# A helical minibinder for a Dyadobacter single-stranded DNA-binding protein

The site on this target, a single-stranded DNA-binding protein from Dyadobacter, posed a problem of mixed chemistry. Its strands and loops exposed aromatic rings among basic, acidic and hydroxyl-bearing side chains, so a binder had to cover nonpolar surface while accommodating both kinds of charge. The starting design was a 67-residue minibinder that met the site with two helices. All structures and binding effects described here were computed, and none was measured.

Target sequence: MKQIQIIGNIGKDATLHSTNGREFVRCSVAASEKWKVGEETKEKTDWFSVFVNQKSLLSYLKKGTSVFVQGELSVTVRRDDSSGHYVADLKINADKVKLLSAANNGQQAGSAAMPAAPAAPGSPGDEGDDLPF

Starting binder sequence: SEELDREYDRAWDDFDRRADGYFAQIAKYEGTEEGPAIVDELWRQYDKAENEFYAAANEYFAKKAAS

The two are predicted to dock like this:
Amino acid sequence: MKQIQIIGNIGKDATLHSTNGREFVRCSVAASEKWKVGEETKEKTDWFSVFVNQKSLLSYLKKGTSVFVQGELSVTVRRDDSSGHYVADLKINADKVKLLSAANNGQQAGSAAMPAAPAAPGSPGDEGDDLPF
Amino acid sequence: SEELDREYDRAWDDFDRRADGYFAQIAKYEGTEEGPAIVDELWRQYDKAENEFYAAANEYFAKKAAS
Repeated sequence: MKQIQIIGNIGKDATLHSTNGREFVRCSVAASEKWKVGEETKEKTDWFSVFVNQKSLLSYLKKGTSVFVQGELSVTVRRDDSSGHYVADLKINADKVKLLSAANNGQQAGSAAMPAAPAAPGSPGDEGDDLPF
Repeated sequence: SEELDREYDRAWDDFDRRADGYFAQIAKYEGTEEGPAIVDELWRQYDKAENEFYAAANEYFAKKAAS
């Protein structure tokens, strides 16, 4: 079992996709790390491809929203032909998504700032997955 | 600016469309005898397309912060 927790910002409004007639939500989350070297602040941003089984979250996962994501980490390393360097492609099959800024989504601001953020049930392997991996 | 926003939206739309195509192909070859190698290549293509979008996103947010 490989679990990761990140806090980051959504880069673009989440989109709905389908595999074998089962729908899932996808978004890209930027997690930034800052540290000091002398008086200089350095920053690194890691991008995660986040797959969410709960399609009701689609309307809440908007560009710029701060989110907590917990789920199964998948890492694939490939060599970038143009630079000759290795690149890590980071994916999360989300078990839990929690909105950390009470973003005004324009459509659902009235009843709850956050839907219950249920984790995806079980592993994405043996049960006829809603996620593409 | 509005022009920066439109450029970013186009980069996202292009990636999103390509991703949808890759997911459809992955579904087609899942569970087939030669499917694992084909699915691995489709995920590699997805990853490359996504990293092109990430480069566009990094540039967009840098320019928005400077303007």

Each trial made one mutation in the binder and compared the result with the template, meaning the best design up to that point.

Trial 1. E30Y, in the binder's loop, ranked worse than the starting design. Glu30 had only grazed target Asn20, whereas Tyr30 lay against target Pro132, which binder Ile26 now also reached. Rings often sit well against proline, and these added contacts did not explain the decline. Glu30 was kept.

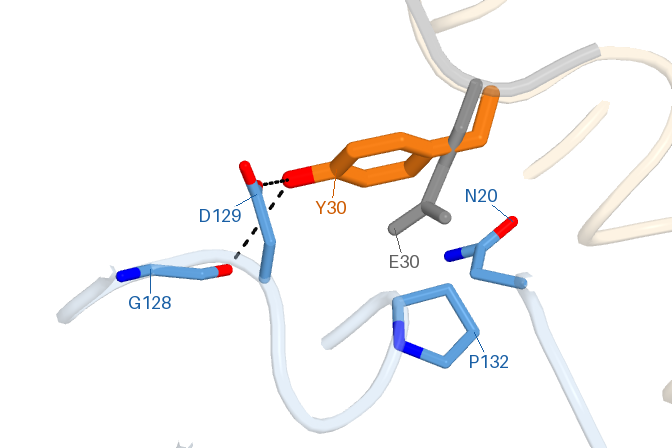
E30Y near target Asn20 and Pro132, with the old side chain in gray, the new one in orange and target residues in blue. These views use one predicted model apiece and draw its polar contacts as dashes; the text goes by what most predictions agree on, which may be fewer bonds.

Trial 2. D47E, in helix 2, was predicted to be very harmful. Asp47 had formed a salt bridge with target Lys91 while lying against the like-charged target Asp89. Glutamate preserved the charge and added only a methylene, yet the variant could not be placed reliably on the target, leaving the cause unclear.

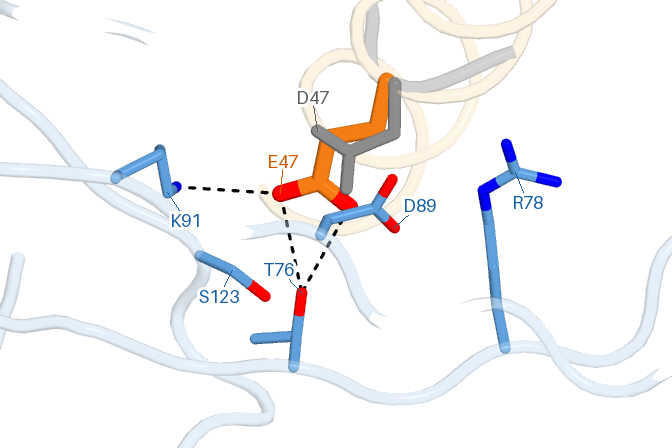
D47E with target Thr76, Arg78, Asp89 and Lys91.

Trial 3. Y8R, in helix 1, was predicted to diminish binding sharply. Tyr8 had hydrogen-bonded to the backbone of target Gly11 and rested against target Lys12 and Lys63. No dependable binding arrangement emerged with arginine, perhaps because it put a positive charge beside those lysines in place of a neutral ring.

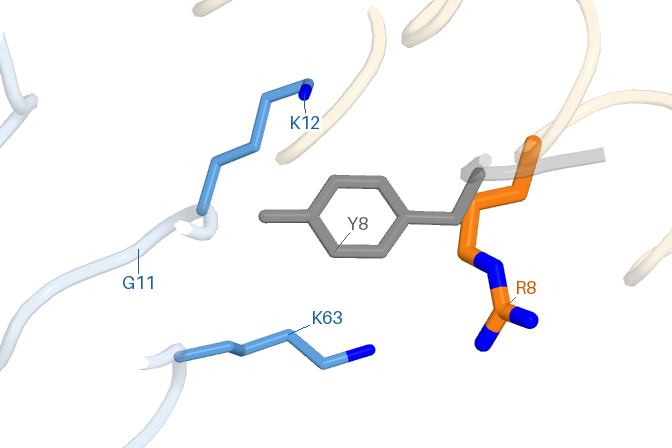
Y8R with target Gly11, Lys12 and Lys63.

Trial 4. W43F, in helix 2, ranked far worse. Trp43 had spanned target Phe51, Lys91, Pro132 and Phe133, but phenylalanine reached only Pro132 and Phe133. Aromatic character alone was apparently insufficient, and the larger indole seemed necessary to connect the strand surface with the target's tail.

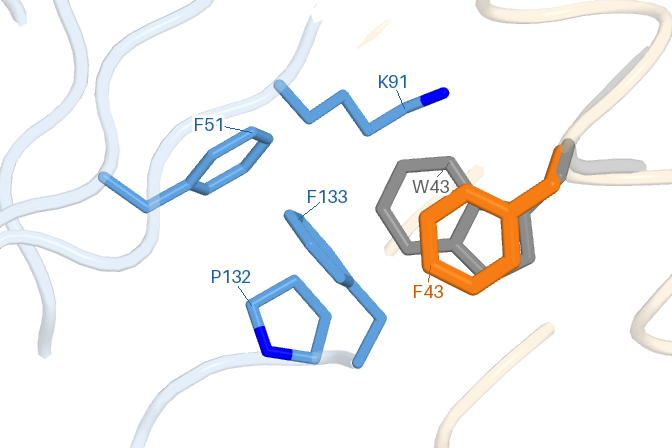
W43F with target Phe51, Lys91, Pro132 and Phe133.

Trial 5. N51R, in helix 2, was predicted to be helpful. Asn51 had hydrogen-bonded to target Asp89; Arg51 formed a salt bridge with it and also lay against target Val87. Target Arg78 lost its contact with binder Lys48, but gained one with binder Arg44 and a salt bridge with binder Asp47. A long, positive side chain probably suited this spot, where the acids of binder and target lay close together. The variant became the template.

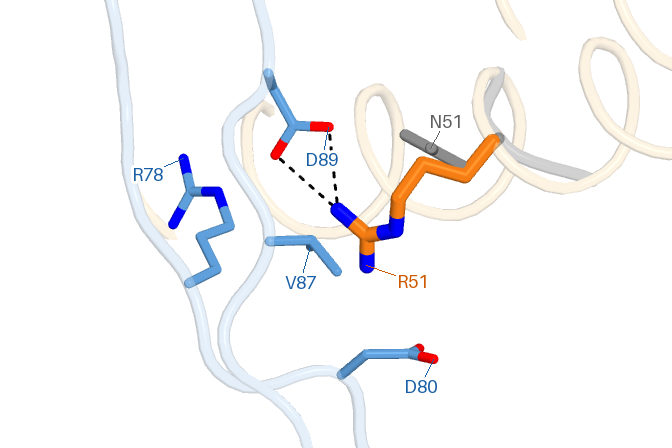
N51R with target Arg78, Asp80, Val87 and Asp89.

Trial 6. A27G, in helix 1, was predicted to boost binding. Ala27 had rested against target Thr19. With glycine there, the binder backbone hydrogen-bonded to Thr19 at both Gly27 and Phe23, although binder Tyr60 lost its packing against target Lys63. Glycine usually costs a helix some stability, but removing the methyl group may have allowed a closer approach. The new template carried both N51R and A27G.

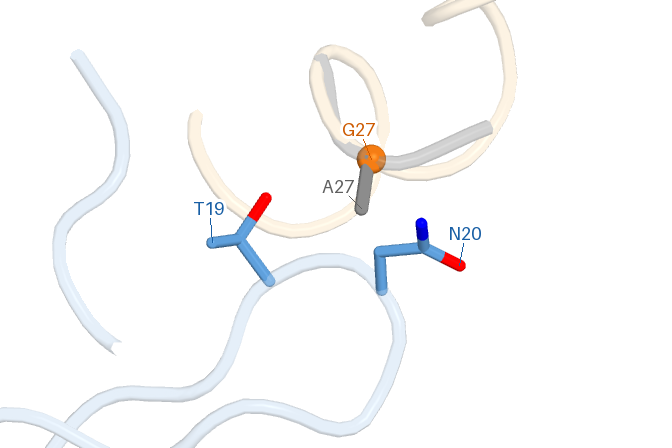
A27G with target Thr19 and Asn20.

Trial 7. D20S, in helix 1, was predicted to be harmless. Asp20 had lain against target His17 and hydrogen-bonded to it, while the shorter serine scarcely reached the ring. That bond appeared dispensable, possibly because binder Asp16 offered His17 another partner. With nothing gained, Asp20 stayed.

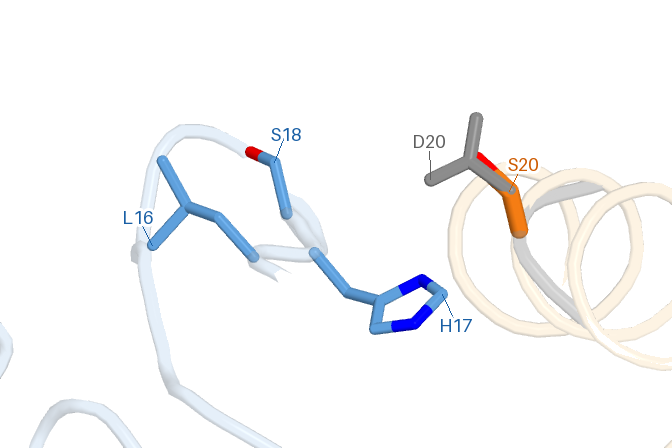
D20S with target Leu16, His17 and Ser18.

Trial 8. E30Y, made on the updated template, left the ranking essentially unchanged. Glu30 by now formed a salt bridge with target Arg22, which tyrosine exchanged for contact with target Pro132. The contacts did not explain why a mutation that ranked worse in trial 1 was tolerated here. It was not adopted.

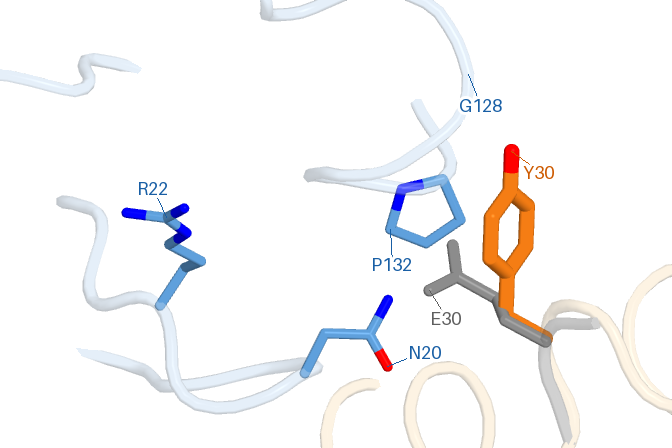
E30Y with target Asn20, Arg22 and Pro132.

Trial 9. F23H, in helix 1, was predicted to be severely harmful. Phe23 had nestled among target His17, Phe24, Arg26, Phe51 and Pro132, with its backbone bonded to target Thr19. The histidine variant had no trustworthy placement on the target. Its smaller, more polar ring was probably a poor match for this aromatic cluster.

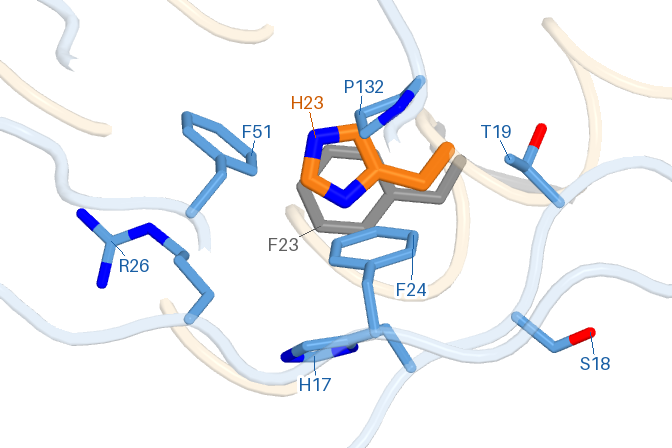
F23H, overlaid on the template's pose, with target His17, Thr19, Phe24, Arg26, Phe51 and Pro132.

Trial 10. A24N, in helix 1, made no appreciable difference to predicted binding. Alanine and asparagine both merely brushed target Ser18, so the added amide found no real partner. Farther away, binder Phe61 lost contact with target Lys63 at no evident cost. The template kept Ala24.

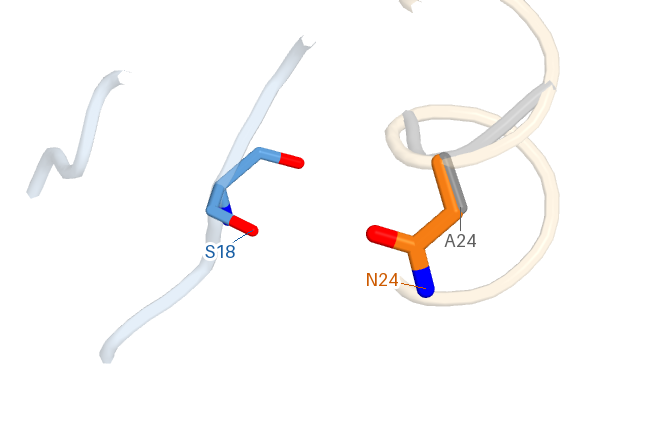
A24N with target Ser18.

Trial 11. D16E, in helix 1, ranked level with the template. Asp16 had hydrogen-bonded to target Thr15 and His17, whereas the longer glutamate only leaned on Thr15. Binder Tyr46 also lost its bond to target Arg26 and its contact with target Phe51, while binder Glu50 was no longer close to the like-charged target Asp89. The losses were either minor or offset by that relief, and Asp16 was retained.

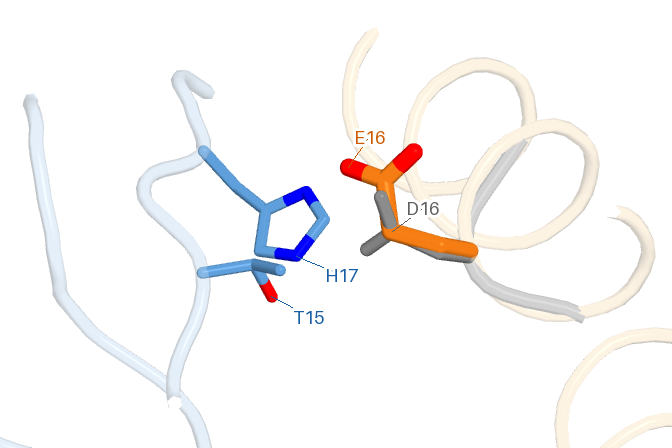
D16E with target Thr15 and His17.

Trial 12. Y8R, repeated on the current template, again ranked far worse. Arginine gave up the tyrosine's bond to the backbone of target Gly11 and its contact with target Lys12, and sat near the positive target Lys63. Lys12 switched its salt bridge from binder Asp9 to binder Asp16, and binder Trp12 lost contact with target Thr15. Loss of the ring, perhaps compounded by repulsion, seemed to unsettle this end of helix 1.

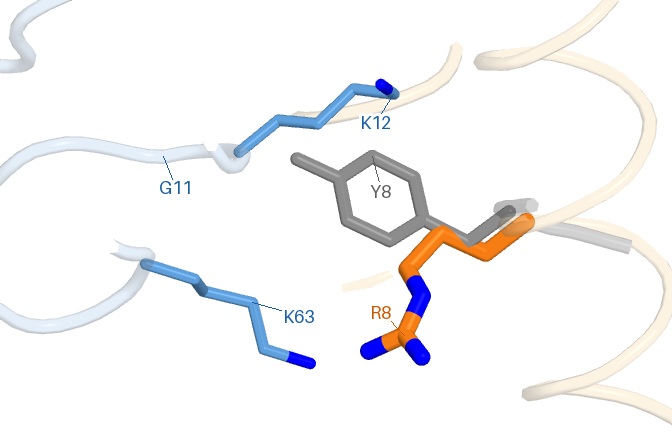
Y8R with target Gly11, Lys12 and Lys63.

Trial 13. Y54H, in helix 2, was predicted to be harmless. Histidine preserved the tyrosine's contacts with target Ser28 and Trp47 and added a hydrogen bond to Ser28. Among other small shifts, binder Phe23 lost contact with target Arg26. A smaller, polar ring apparently sufficed here, but it brought no net advantage and was not carried forward.

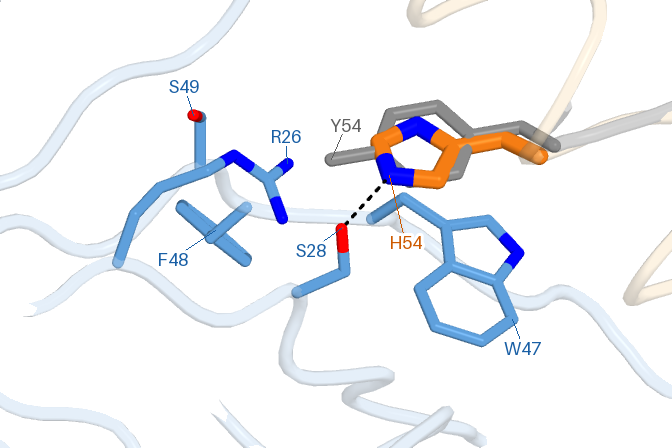
Y54H with target Arg26, Ser28, Trp47 and Ser49.

Trial 14. E30F, in the loop, neither boosted nor diminished predicted binding. The salt bridge from Glu30 to target Arg22 gave way to a nonpolar contact between Phe30 and target Leu131. Like tyrosine, phenylalanine reached the target's probably flexible tail without benefit, and Glu30 remained.

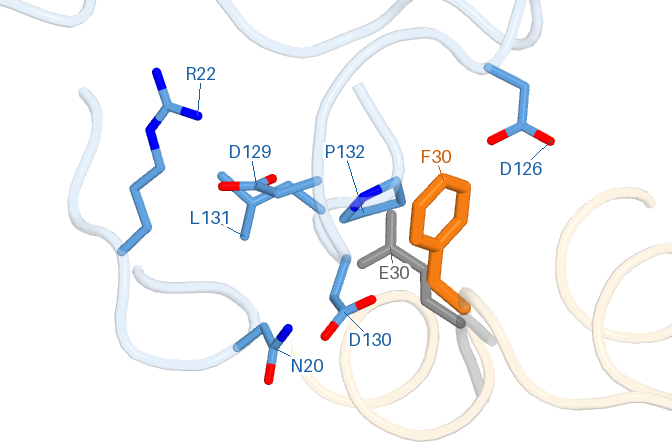
E30F with target Arg22, Leu131 and Pro132.

Trial 15. E50D, in helix 2, was predicted to diminish binding greatly. Glu50 had formed a salt bridge with target Arg26 and a hydrogen bond with target Ser49. The variant bound in a shifted pose, with Asp50 against target Gln54 and bonded to target Ser56 and the Lys55 backbone. Binder Asp16 and Asp20 lost contacts with target His17, as did binder Arg44 with target Arg78. Aspartate was probably too short to hold the original partners.

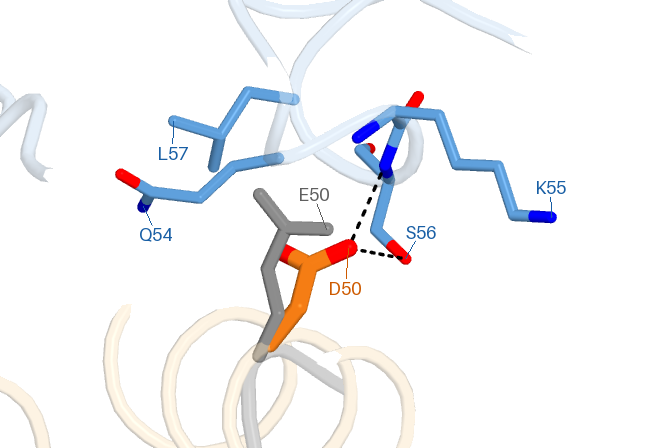
E50D, with the template overlaid on the variant's pose, beside target Gln54, Lys55, Ser56 and Leu57.

Trial 16. A24Y, in helix 1, had a negligible effect on the ranking. Even this large ring only skimmed target Ser18, and binder Phe61 again lost contact with target Lys63. Together with A24N, the result suggested that position 24 lay at the rim, with room to spare but little to grip. Ala24 stayed.

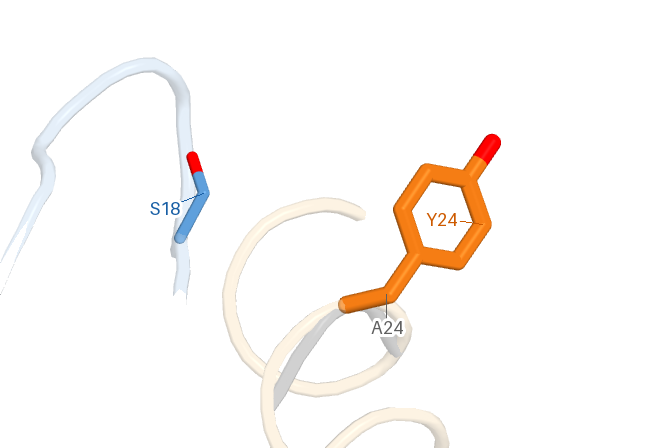
A24Y with target Ser18.

Trial 17. D47E, made on the current template, was predicted to be harmless. Glu47 kept the aspartate's salt bridges with target Arg78 and Lys91, remained close to target Asp89 and reached target Thr76. Binder Asp40 gained a salt bridge with Arg78, while binder Arg51 lost its bridge with Asp89. The contrast with trial 2 suggested that tolerance depended on the surrounding design, although the roles of N51R and A27G were not separated. Asp47 was kept.

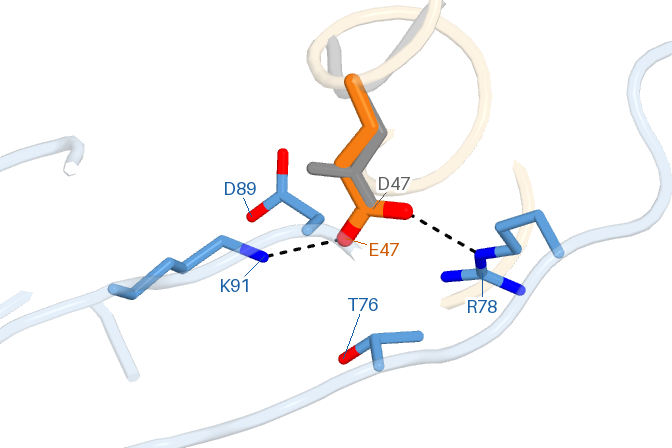
D47E with target Thr76, Arg78, Asp89 and Lys91.

Trial 18. Y46T, in helix 2, ranked far below the template. Tyr46 had hydrogen-bonded to target Arg26 and Ser49 and lain against target Phe51 and Lys91. Threonine made no lasting contact with the target, and binder Arg44 sat near the like-charged target Arg78. The hydroxyl was evidently of little use without the ring's reach and surface.

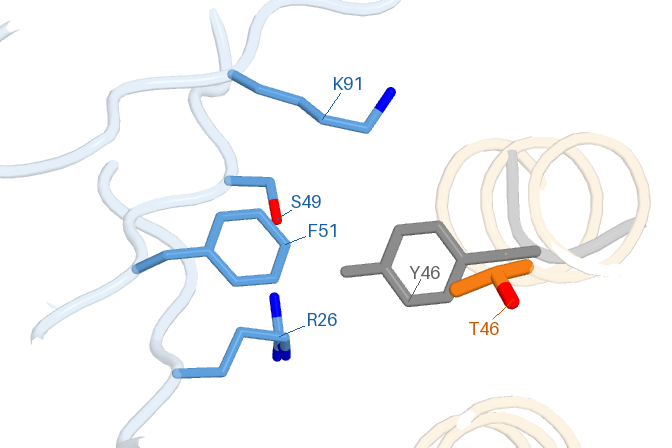
Y46T with target Arg26, Ser49, Phe51 and Lys91.

Trial 19. Y8E, in helix 1, was predicted to be very harmful. Glutamate lost the tyrosine's contacts with target Gly11 and Lys12 and hardly reached target Lys63. Binder Trp12 moved from target Thr15 toward target Gly11, Ser28 and Trp47, and binder Asp16 lost its bonds to target Thr15 and His17. Since both charges fared badly at position 8, the missing tyrosine was a likelier explanation than repulsion alone.

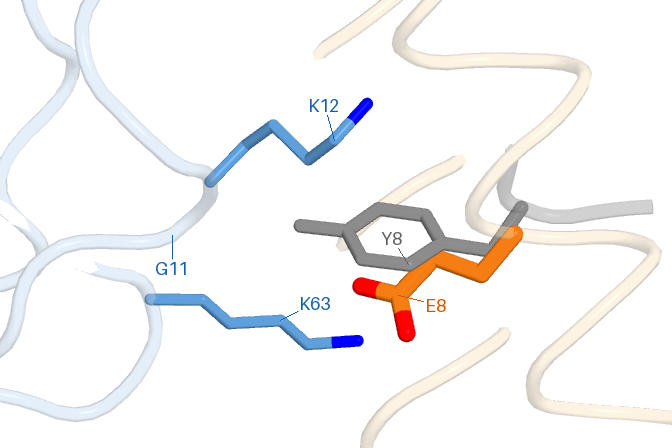
Y8E with target Gly11, Lys12 and Lys63.

The best design overall was the template from trial 6, carrying N51R and A27G. It ranked far better than the starting design, and its interface was predicted with confidence. In that model, binder Arg51 formed salt bridges with target Asp80 as well as Asp89.

Final binder sequence: SEELDREYDRAWDDFDRRADGYFAQIGKYEGTEEGPAIVDELWRQYDKAEREFYAAANEYFAKKAAS

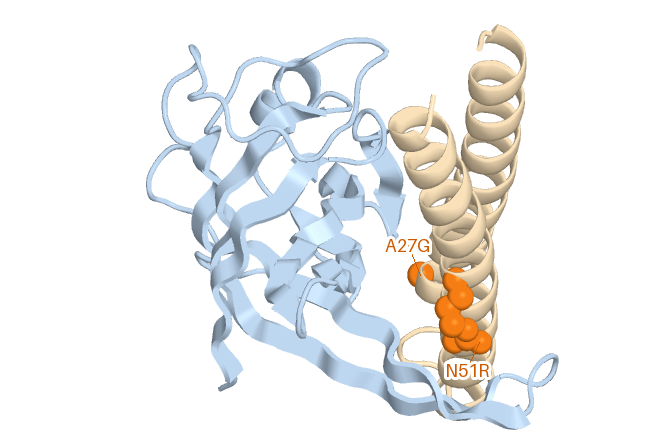
The final complex, with the target in pale blue, the binder in pale orange and the side chains that differ from the start as orange spheres.

The predictions favored a binder anchored by aromatic side chains. Phe23 and Trp43 covered the patch around target Phe51 and Pro132, Tyr46 combined packing with hydrogen bonds to target Arg26 and Ser49, and Tyr8 held the target loop at Gly11 and Lys12. Smaller or more polar replacements at positions 23, 43 and 46, and either charge at position 8, were the changes to avoid.

Around those anchors, the models favored charges with the right reach: glutamate rather than aspartate at binder position 50 for target Arg26, and arginine at 51 for target Asp80 and Asp89. Aspartate was the safer acid at 47, facing target Arg78 and Lys91, and glycine at 27 was preferred to alanine beside target Thr19. Binder positions 16, 20, 24 and 54 accepted the mutations tried without predicted gain, and rings at position 30 never improved the ranking despite making new contacts.